# Minibinder design against an Acinetobacter pollinis VirK family protein

The binder covered a surface made mostly of β-strands on a VirK family protein from Acinetobacter pollinis. Aliphatic side chains and exposed glycine backbone lay among polar and charged residues, with loops near both ends of the chain at the border.

Target sequence, possibly a single domain of the protein: MMKKTLGAFVLFTLSLSTYASDHLFTFQDIKTSLMKGDSVNLVVDLNQCTNTEDVTKHGTMIGGLKVNSFLIRPNNTISFSDTHFTVNAAQQPIMQFIRYTLNADNSVIFNMKTLELPSYNILGKEVSYKCTLNNGIKFLKIDH

Starting binder, 63 residues: SQESLEEFMKEMKKIMEEAMKKGEGEIFFGDGLLTINPATTTPEEFEKKFKKFEDYFKKLQSQ

Folding the sequences together gives this model.
Amino acid sequence: MMKKTLGAFVLFTLSLSTYASDHLFTFQDIKTSLMKGDSVNLVVDLNQCTNTEDVTKHGTMIGGLKVNSFLIRPNNTISFSDTHFTVNAAQQPIMQFIRYTLNADNSVIFNMKTLELPSYNILGKEVSYKCTLNNGIKFLKIDH
Amino acid sequence: SQESLEEFMKEMKKIMEEAMKKGEGEIFFGDGLLTINPATTTPEEFEKKFKKFEDYFKKLQSQ
């Protein structure tokens, strides 16, 4: 009798189990997987994160990164970076430097600095967003 | 695993398709693997770029 609603529940449970085993839910899970040499990837949706200077504001970037190089600091944080060459709305070439800082409390700080090219002058204000693991940013291992 | 990569790509695509519907923001993946502006990218161009992005990871996994 409980198994008659199980079609949807079993699909839901199986999806959660499979997704959960590849989904790294916590700081410790991510740290362990990185130290094992697993292929760790992230997806970020800044619409679900808050600006650190104004909690009523969100970002509009959606992105991802394969974490190739990382630094575990003595204060038990993990840092890794991304560099993005693109063109802004005014058709100017720009360079975006992005730093992710993963904290032991399961928060992630996304920080971005934009440079105008070819001058390398800082363009605009450095922006930071705070995300919570599994709510704005997710980490997944991709493993053989 | 093959299944882990497929689930990762499916999740990525779902989130990116939502941005495509809004026509706002930026879509990118590190190392220049994916750069899409939802405001100016057609659905056909999105599918083409996403396919190349997906194929890159599948090729890496098979090595």

In the starting model, the binder's first strand paired with the backbone of target Ile62 and Gly64, while its first helix lay across target Val43, Ile62 and Leu140. All structures and binding outcomes here came from computation, and none was measured. Each trial modified the parent sequence, meaning the best design up to that point, and was compared with it.

## Trial 1: Binder positions 25 and 31

Replacing glycine 25 with threonine and aspartate 31 with valine was predicted to be deleterious. These loop residues flanked the binder's first strand, with Gly25 just reaching target Thr60 and Asp31 grazing target Asn68. The variant could not be placed reliably on the target. β-branched side chains may have suited these turns poorly, but the effects of the two replacements could not be separated. Neither was kept.

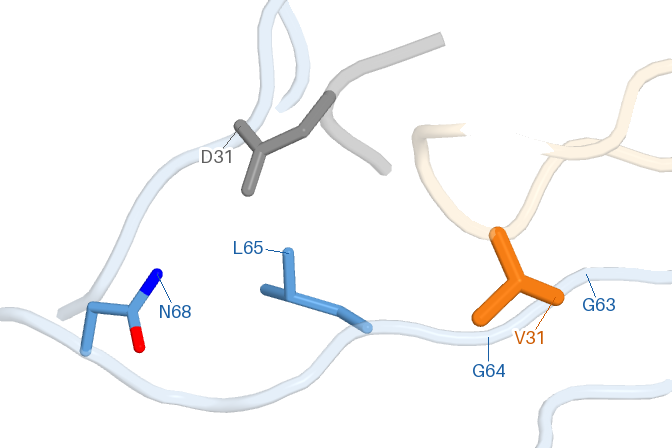
Aspartate 31 to valine, overlaid on the parent's pose near target Gly64, Leu65 and Asn68, with the old side chain gray, the new one orange and target residues blue. Dashes in these pictures mark polar contacts in a single prediction; the text counts only contacts that most of the models share.

## Trial 2: Binder positions 1 and 25

The pairing of serine 1 to isoleucine with glycine 25 to methionine was predicted to be deleterious. Ser1, at the binder's N-terminus, had made no consistent target contact, and Gly25 only a marginal one with target Thr60. Again no dependable binding mode emerged, and the parent sequence stayed. Both variants lacking Gly25 fared worse, which could reflect a need for glycine's flexibility in this loop, although each carried a second replacement.

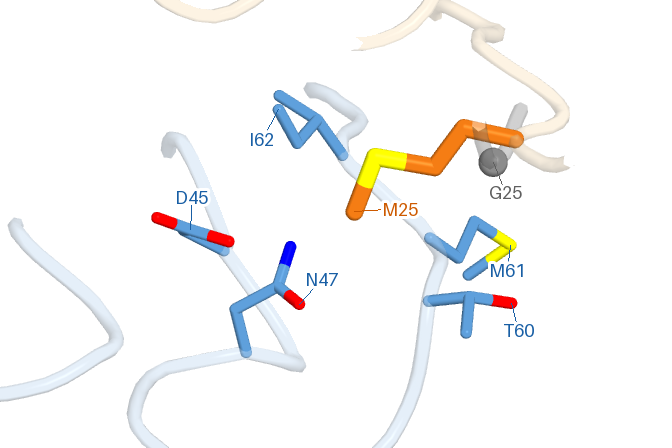
Glycine 25 to methionine, shown with target Asn47, Thr60, Met61 and Ile62.

## Trial 3: Binder position 35

Changing threonine 35 to aspartate was predicted to be beneficial. On the binder's second strand, Thr35 had only brushed target Thr86. Asp35 rested against target His84 and hydrogen-bonded to it, and the binder shifted its pose. A carboxylate is a good acceptor for histidine and hydroxyl donors, so it plausibly suited this polar patch, though the shift may also have contributed. Asp35 was carried forward.

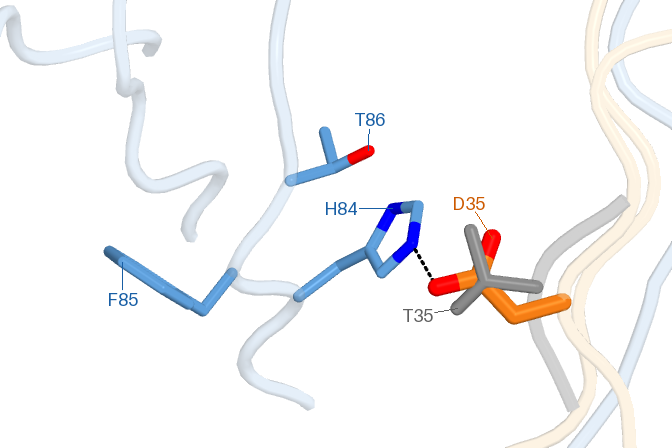
Threonine 35 to aspartate, shown with target His84, Phe85 and Thr86.

## Trial 4: Binder position 12

Methionine 12 to phenylalanine, in the first helix, was predicted to be beneficial. Met12 had contacted target Val43, whereas the ring covered target Ile62 and Gly63 as well. Glycine leaves room above a strand, and a flat aromatic side chain probably filled it well. Binder Phe28 also gained contact with target Ile62 and Gly63, and binder Asp35 bonded to target Thr86, while binder Met16 lost touch with target Ile62. Phe12 joined the parent sequence.

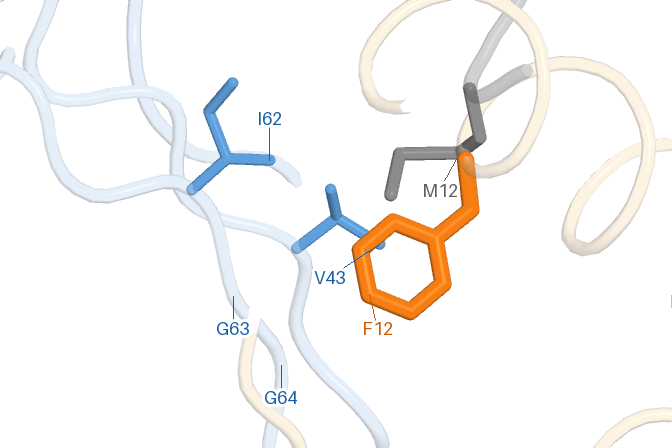
Methionine 12 to phenylalanine, shown with target Val43, Ile62, Gly63 and Gly64.

## Trial 5: Binder position 29

The replacement of phenylalanine 29 with histidine was predicted to be strongly deleterious. From the binder's first strand, Phe29 had lain against target Gly64 and Leu65. With histidine, the model gave no trustworthy arrangement of the complex. One reading is that the interface, as it then stood, depended on this hydrophobic cover beside the paired strands and could not accommodate a smaller, more polar ring. Phe29 stayed.

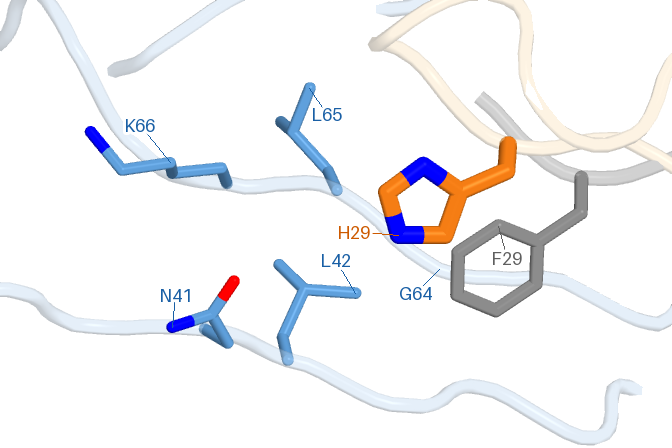
Phenylalanine 29 to histidine, shown with target Gly64, Leu65 and Lys66.

## Trial 6: Binder positions 1 and 22

Together, serine 1 to methionine and lysine 22 to serine were predicted to be strongly deleterious. In this parent sequence, Ser1 hydrogen-bonded to target Asp22, while binder Lys22, in the first helix, had no regular partner on the target. The variant's placement was uncertain. Methionine lacks serine's hydroxyl, and serine favors a helix less than lysine does, so either change could have been responsible. Both were discarded.

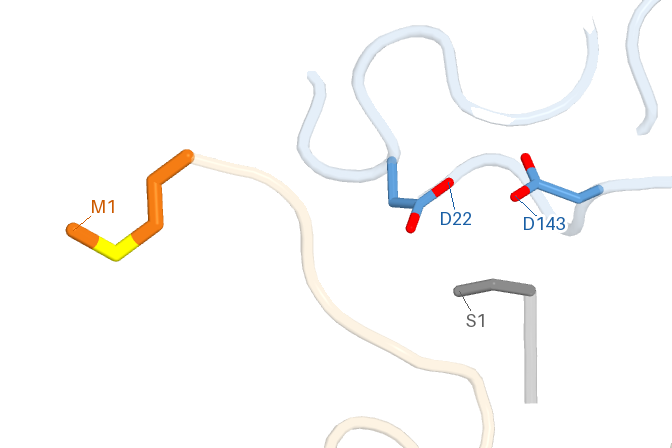
Serine 1 to methionine, overlaid on the parent's pose beside target Asp22 and Asp143.

## Trial 7: Binder position 29

Phenylalanine 29 to glutamine was predicted to be strongly deleterious. It removed the ring that had covered target Gly64 and Leu65, and no reliable complex was obtained. Like histidine before it, this polar side chain seemed an inadequate substitute at that stage of the design. The parent sequence was unchanged.

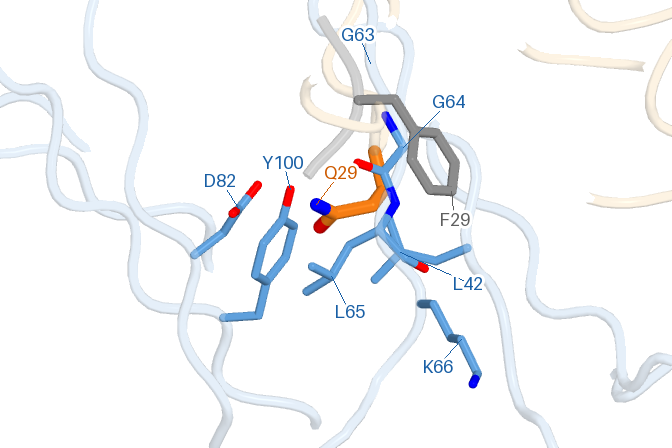
Phenylalanine 29 to glutamine, overlaid on the parent's pose near target Leu42, Gly64, Leu65 and Lys66.

## Trial 8: Binder positions 4 and 37

Combining serine 4 to alanine with asparagine 37 to lysine was predicted to be beneficial. In the first helix, Ala4 kept serine's contact with target Asp22 but gave up its hydrogen bond. Loop residue Asn37 had made no lasting contact, whereas Lys37 lay along target Val87 and hydrogen-bonded to its backbone and to target Thr86. Binder Phe28 also reached target Phe110. Lysine's reach and alanine's helix preference were both plausible contributors, and both replacements were kept.

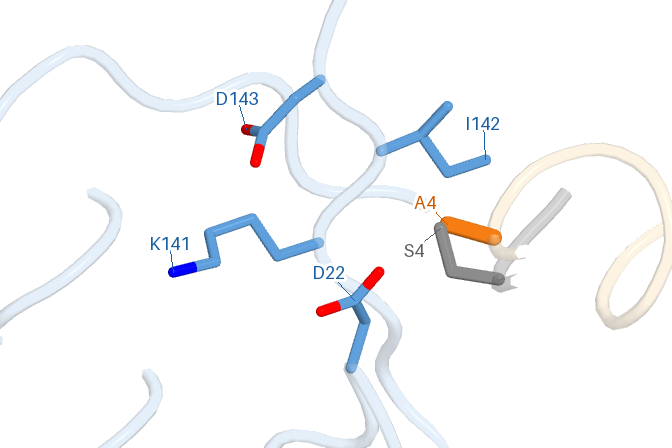
Serine 4 to alanine, shown with target Asp22, Ile142 and Asp143.

## Trial 9: Binder positions 4 and 22

Alanine 4 to isoleucine, made with lysine 22 to phenylalanine, was predicted to be strongly deleterious. At opposite ends of the first helix, binder Ala4 had touched target Asp22, and binder Lys22 had skimmed target Asn47. The variant could not be positioned with confidence. Both changes put bulky hydrophobic groups near polar target residues, but the contacts did not reveal which mattered. Neither was adopted.

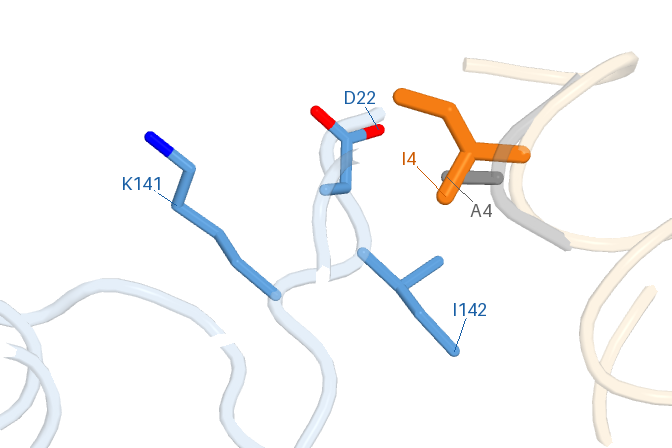
Alanine 4 to isoleucine, overlaid on the parent's pose near target Asp22, Lys141 and Ile142.

## Trial 10: Binder positions 35 and 61

A variant with aspartate 35 to glutamate and glutamine 61 to glutamate was predicted to be deleterious. Glu35 preserved aspartate's contact with target His84 and its hydrogen bond to target Thr86. In the second helix, Gln61 had lightly touched target Ile142 and His144, and Glu61 sat near the like charge of target Asp143. Binder Phe28 lost contact with target Phe110, as did binder Lys37 with target Val87. Repulsion in this particular pose, or a disturbance from the longer side chain at 35, may have been the cost. The pair was dropped.

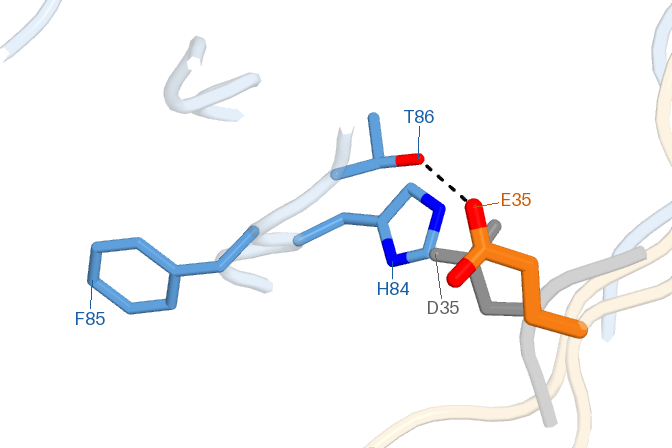
Aspartate 35 to glutamate, shown with target His84, Phe85 and Thr86.

## Trial 11: Binder positions 12 and 61

Replacing phenylalanine 12 with leucine and glutamine 61 with aspartate was predicted to be strongly deleterious. Leu12 still met target Val43 but no longer covered target Gly63, and binder Phe28 lost target Phe110. Asp61 remained as peripheral as glutamine had been, grazing target Ile142 and His144 and now also Asp143. The result was consistent with a preference for a ring at 12, though the short acid at 61 may have shared the blame. The parent sequence was retained.

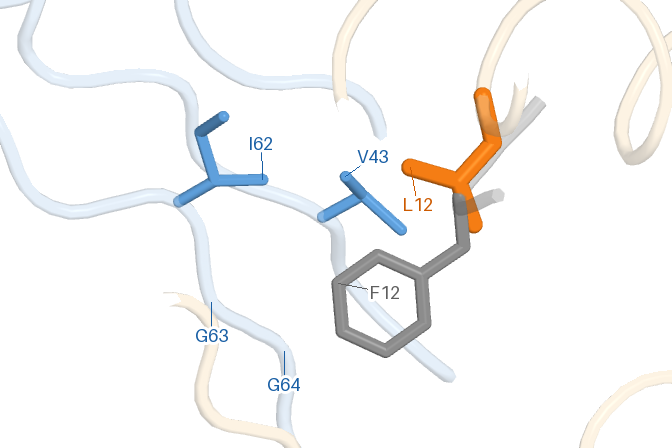
Phenylalanine 12 to leucine, shown with target Val43, Ile62, Gly63 and Gly64.

## Trial 12: Binder positions 8 and 15

Phenylalanine 8 to tyrosine and isoleucine 15 to leucine, both in the first helix, were jointly predicted to be beneficial. Tyr8 kept the ring's contacts with target Asn41, Leu140 and Ile142, exchanged target Val43 for Leu42, and hydrogen-bonded to the Leu42 backbone. Leu15 touched target Asp45 and Ile62, just as isoleucine had. Binder Phe12 extended to target Gly64, although binder Asp31 came near the like-charged target Asp82.

The tyrosine hydroxyl may have helped by satisfying a backbone group, and leucine by suiting the helix better. Neither was tested alone, and both were carried forward.

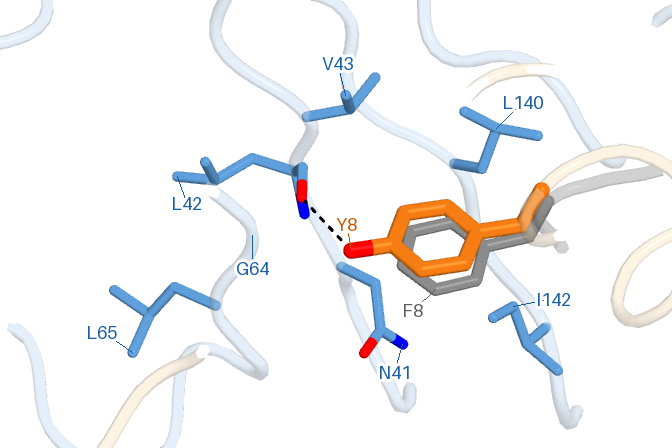
Phenylalanine 8 to tyrosine, shown with target Asn41, Leu42, Val43, Leu140 and Ile142.

## Trial 13: Binder position 29

Phenylalanine 29 to histidine, made in the current parent sequence, was predicted to be neutral. His29 lay against target Gly64 and Leu65 as phenylalanine had. Binder Glu7 gained contact with target His23, binder Tyr8 bonded to the backbone of target Leu65, and binder Asp35 bonded to target His84. Binder Phe28 lost target Phe110, and binder Asp31 moved clear of target Asp82.

The same replacement had been very costly in trial 5, so the intervening changes apparently made the interface less dependent on Phe29. With no advantage to histidine, phenylalanine stayed.

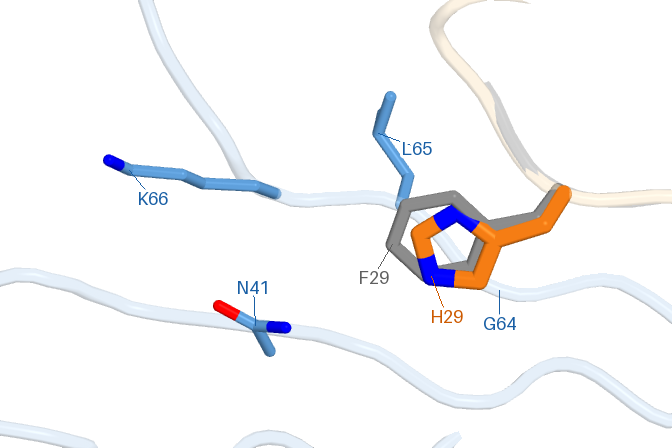
Phenylalanine 29 to histidine, shown with target Asn41, Gly64, Leu65 and Lys66.

## Trial 14: Binder position 4

Exchanging alanine 4 for proline was predicted to be neutral. Both residues contacted target Asp22 and Ile142. Proline usually disrupts helices but is often tolerated in the first turn, which probably applied here. Ala4 remained in the parent sequence.

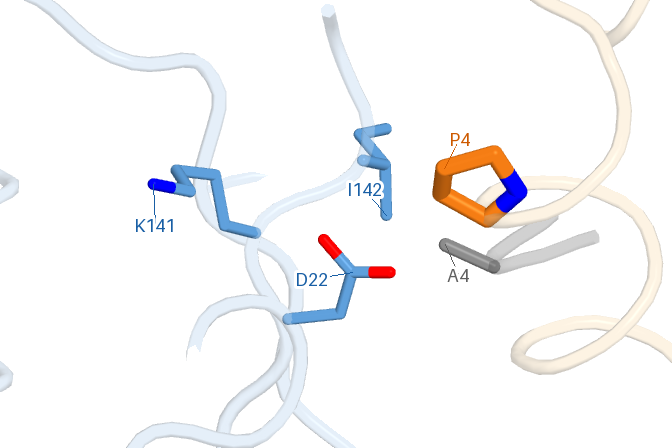
Alanine 4 to proline, shown with target Asp22, Lys141 and Ile142.

## Trial 15: Binder position 19

Alanine 19 to phenylalanine, late in the first helix, was predicted to be deleterious. Ala19 had scarcely reached target Ile62, while Phe19 spread over target Asn47, Thr60, Met61 and Ile62. Binder Glu26 gained a backbone hydrogen bond with target Thr60, and binder Ile27 met target Ile62. However, binder Phe12 and Leu15 both lost target Ile62, and binder Phe28 lost target Phe110. The ring seemed to have displaced more useful packing than it supplied, and it was not kept.

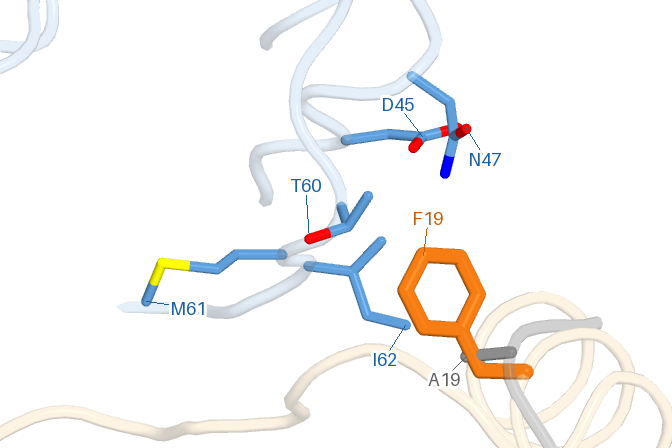
Alanine 19 to phenylalanine, shown with target Asn47, Thr60, Met61 and Ile62.

## Trial 16: Binder positions 4 and 61

Alanine 4 to glutamate, together with glutamine 61 to glutamate, was predicted to be beneficial. Glu4 kept alanine's contacts with target Asp22 and Ile142 and hydrogen-bonded to the backbone of target Asp143, despite their like charges. Gln61 had by now been hydrogen-bonding to target Ser39 and Asn41 and resting on target Ile142. Glu61 gave up Asn41, kept the others, and added hydrogen bonds to target His144 and a salt bridge with target Lys66. Binder Leu15 gained target Val43, while binder Tyr8 lost target Ile142.

Glu61 had no such salt bridge in trial 10, suggesting that its value depended on reaching target Lys66. The parent sequence and the accompanying replacement also differed, so the credit could not be assigned. Both glutamates were kept.

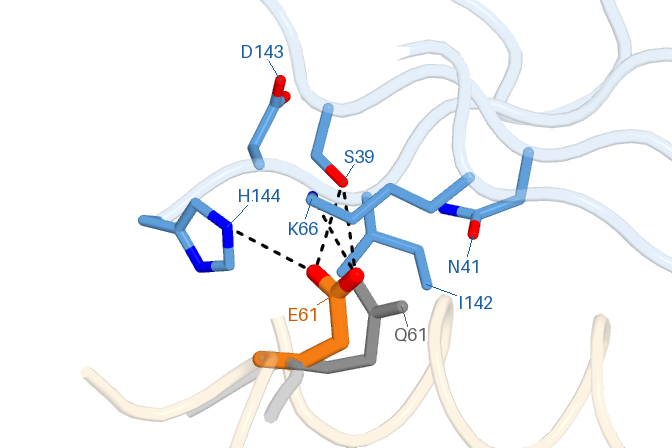
Glutamine 61 to glutamate, shown with target Ser39, Lys66, Ile142 and His144.

## Trial 17: Binder position 57

In the second helix, phenylalanine 57 to tyrosine was predicted to be neutral. Phe57 had nestled against target Asn41 and Ile142, whereas Tyr57 hydrogen-bonded to Asn41 instead. Binder Tyr8 regained target Ile142, and binder Glu61 lay against target Lys66 but lost its links to target Ser39 and Ile142. These gains and losses appeared to cancel, and Phe57 stayed.

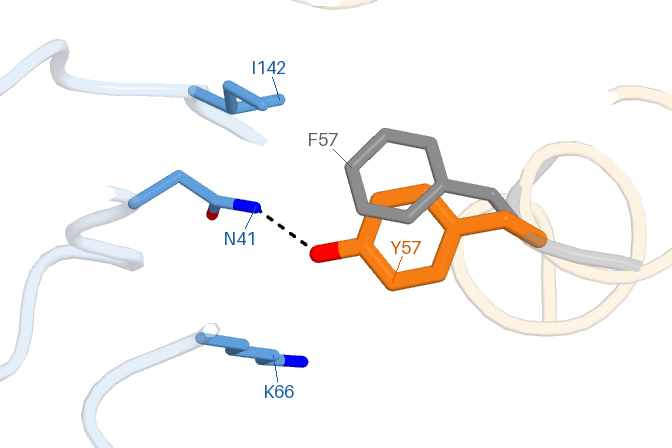
Phenylalanine 57 to tyrosine, shown with target Asn41, Lys66 and Ile142.

## The final design and what the target favored

The best design came from trial 16 and carried Glu4, Tyr8, Phe12, Leu15, Asp35, Lys37 and Glu61 in place of the starting residues. It was predicted to bind far better than the starting binder, and its interface was modelled with confidence.

Final sequence: SQEELEEYMKEFKKLMEEAMKKGEGEIFFGDGLLDIKPATTTPEEFEKKFKKFEDYFKKLESQ

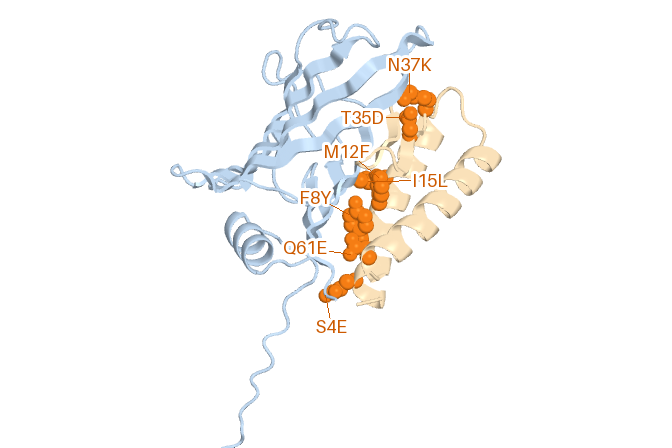
The final complex, with the target pale blue, the binder pale orange and the side chains that differ from the start as orange spheres.

The predictions favored a paired strand with hydrophobic cover. Binder Glu26, Phe28 and Gly30 made backbone hydrogen bonds to target Ile62 and Gly64, with the rings of binder Phe28 and Phe29 alongside. In the first helix, the preferred side chains were an aromatic ring at 12 over target Val43 and Gly63 and, as a pair, tyrosine at 8 reaching the target Leu42 backbone and leucine at 15 against target Ile62.

At the rim, the predictions favored polar side chains that reached a partner. Binder Asp35, beside target His84 and Thr86, had the most direct support. Binder Lys37 at target Thr86, Glu4 at the target Asp143 backbone and Glu61 at target Lys66 were each supported only as part of a pair. Binder Glu11 formed a salt bridge with target Lys138 in both the starting and final models.

The predictions argued against a bulky ring at binder position 19 and against polar residues at 29, although histidine was tolerated there once the rest of the interface had improved. With less certainty, because these changes came in pairs, they also disfavored replacing binder Gly25 or Lys22, hydrophobic residues at 1, leucine at 12, and an acid at 61 without a positive partner.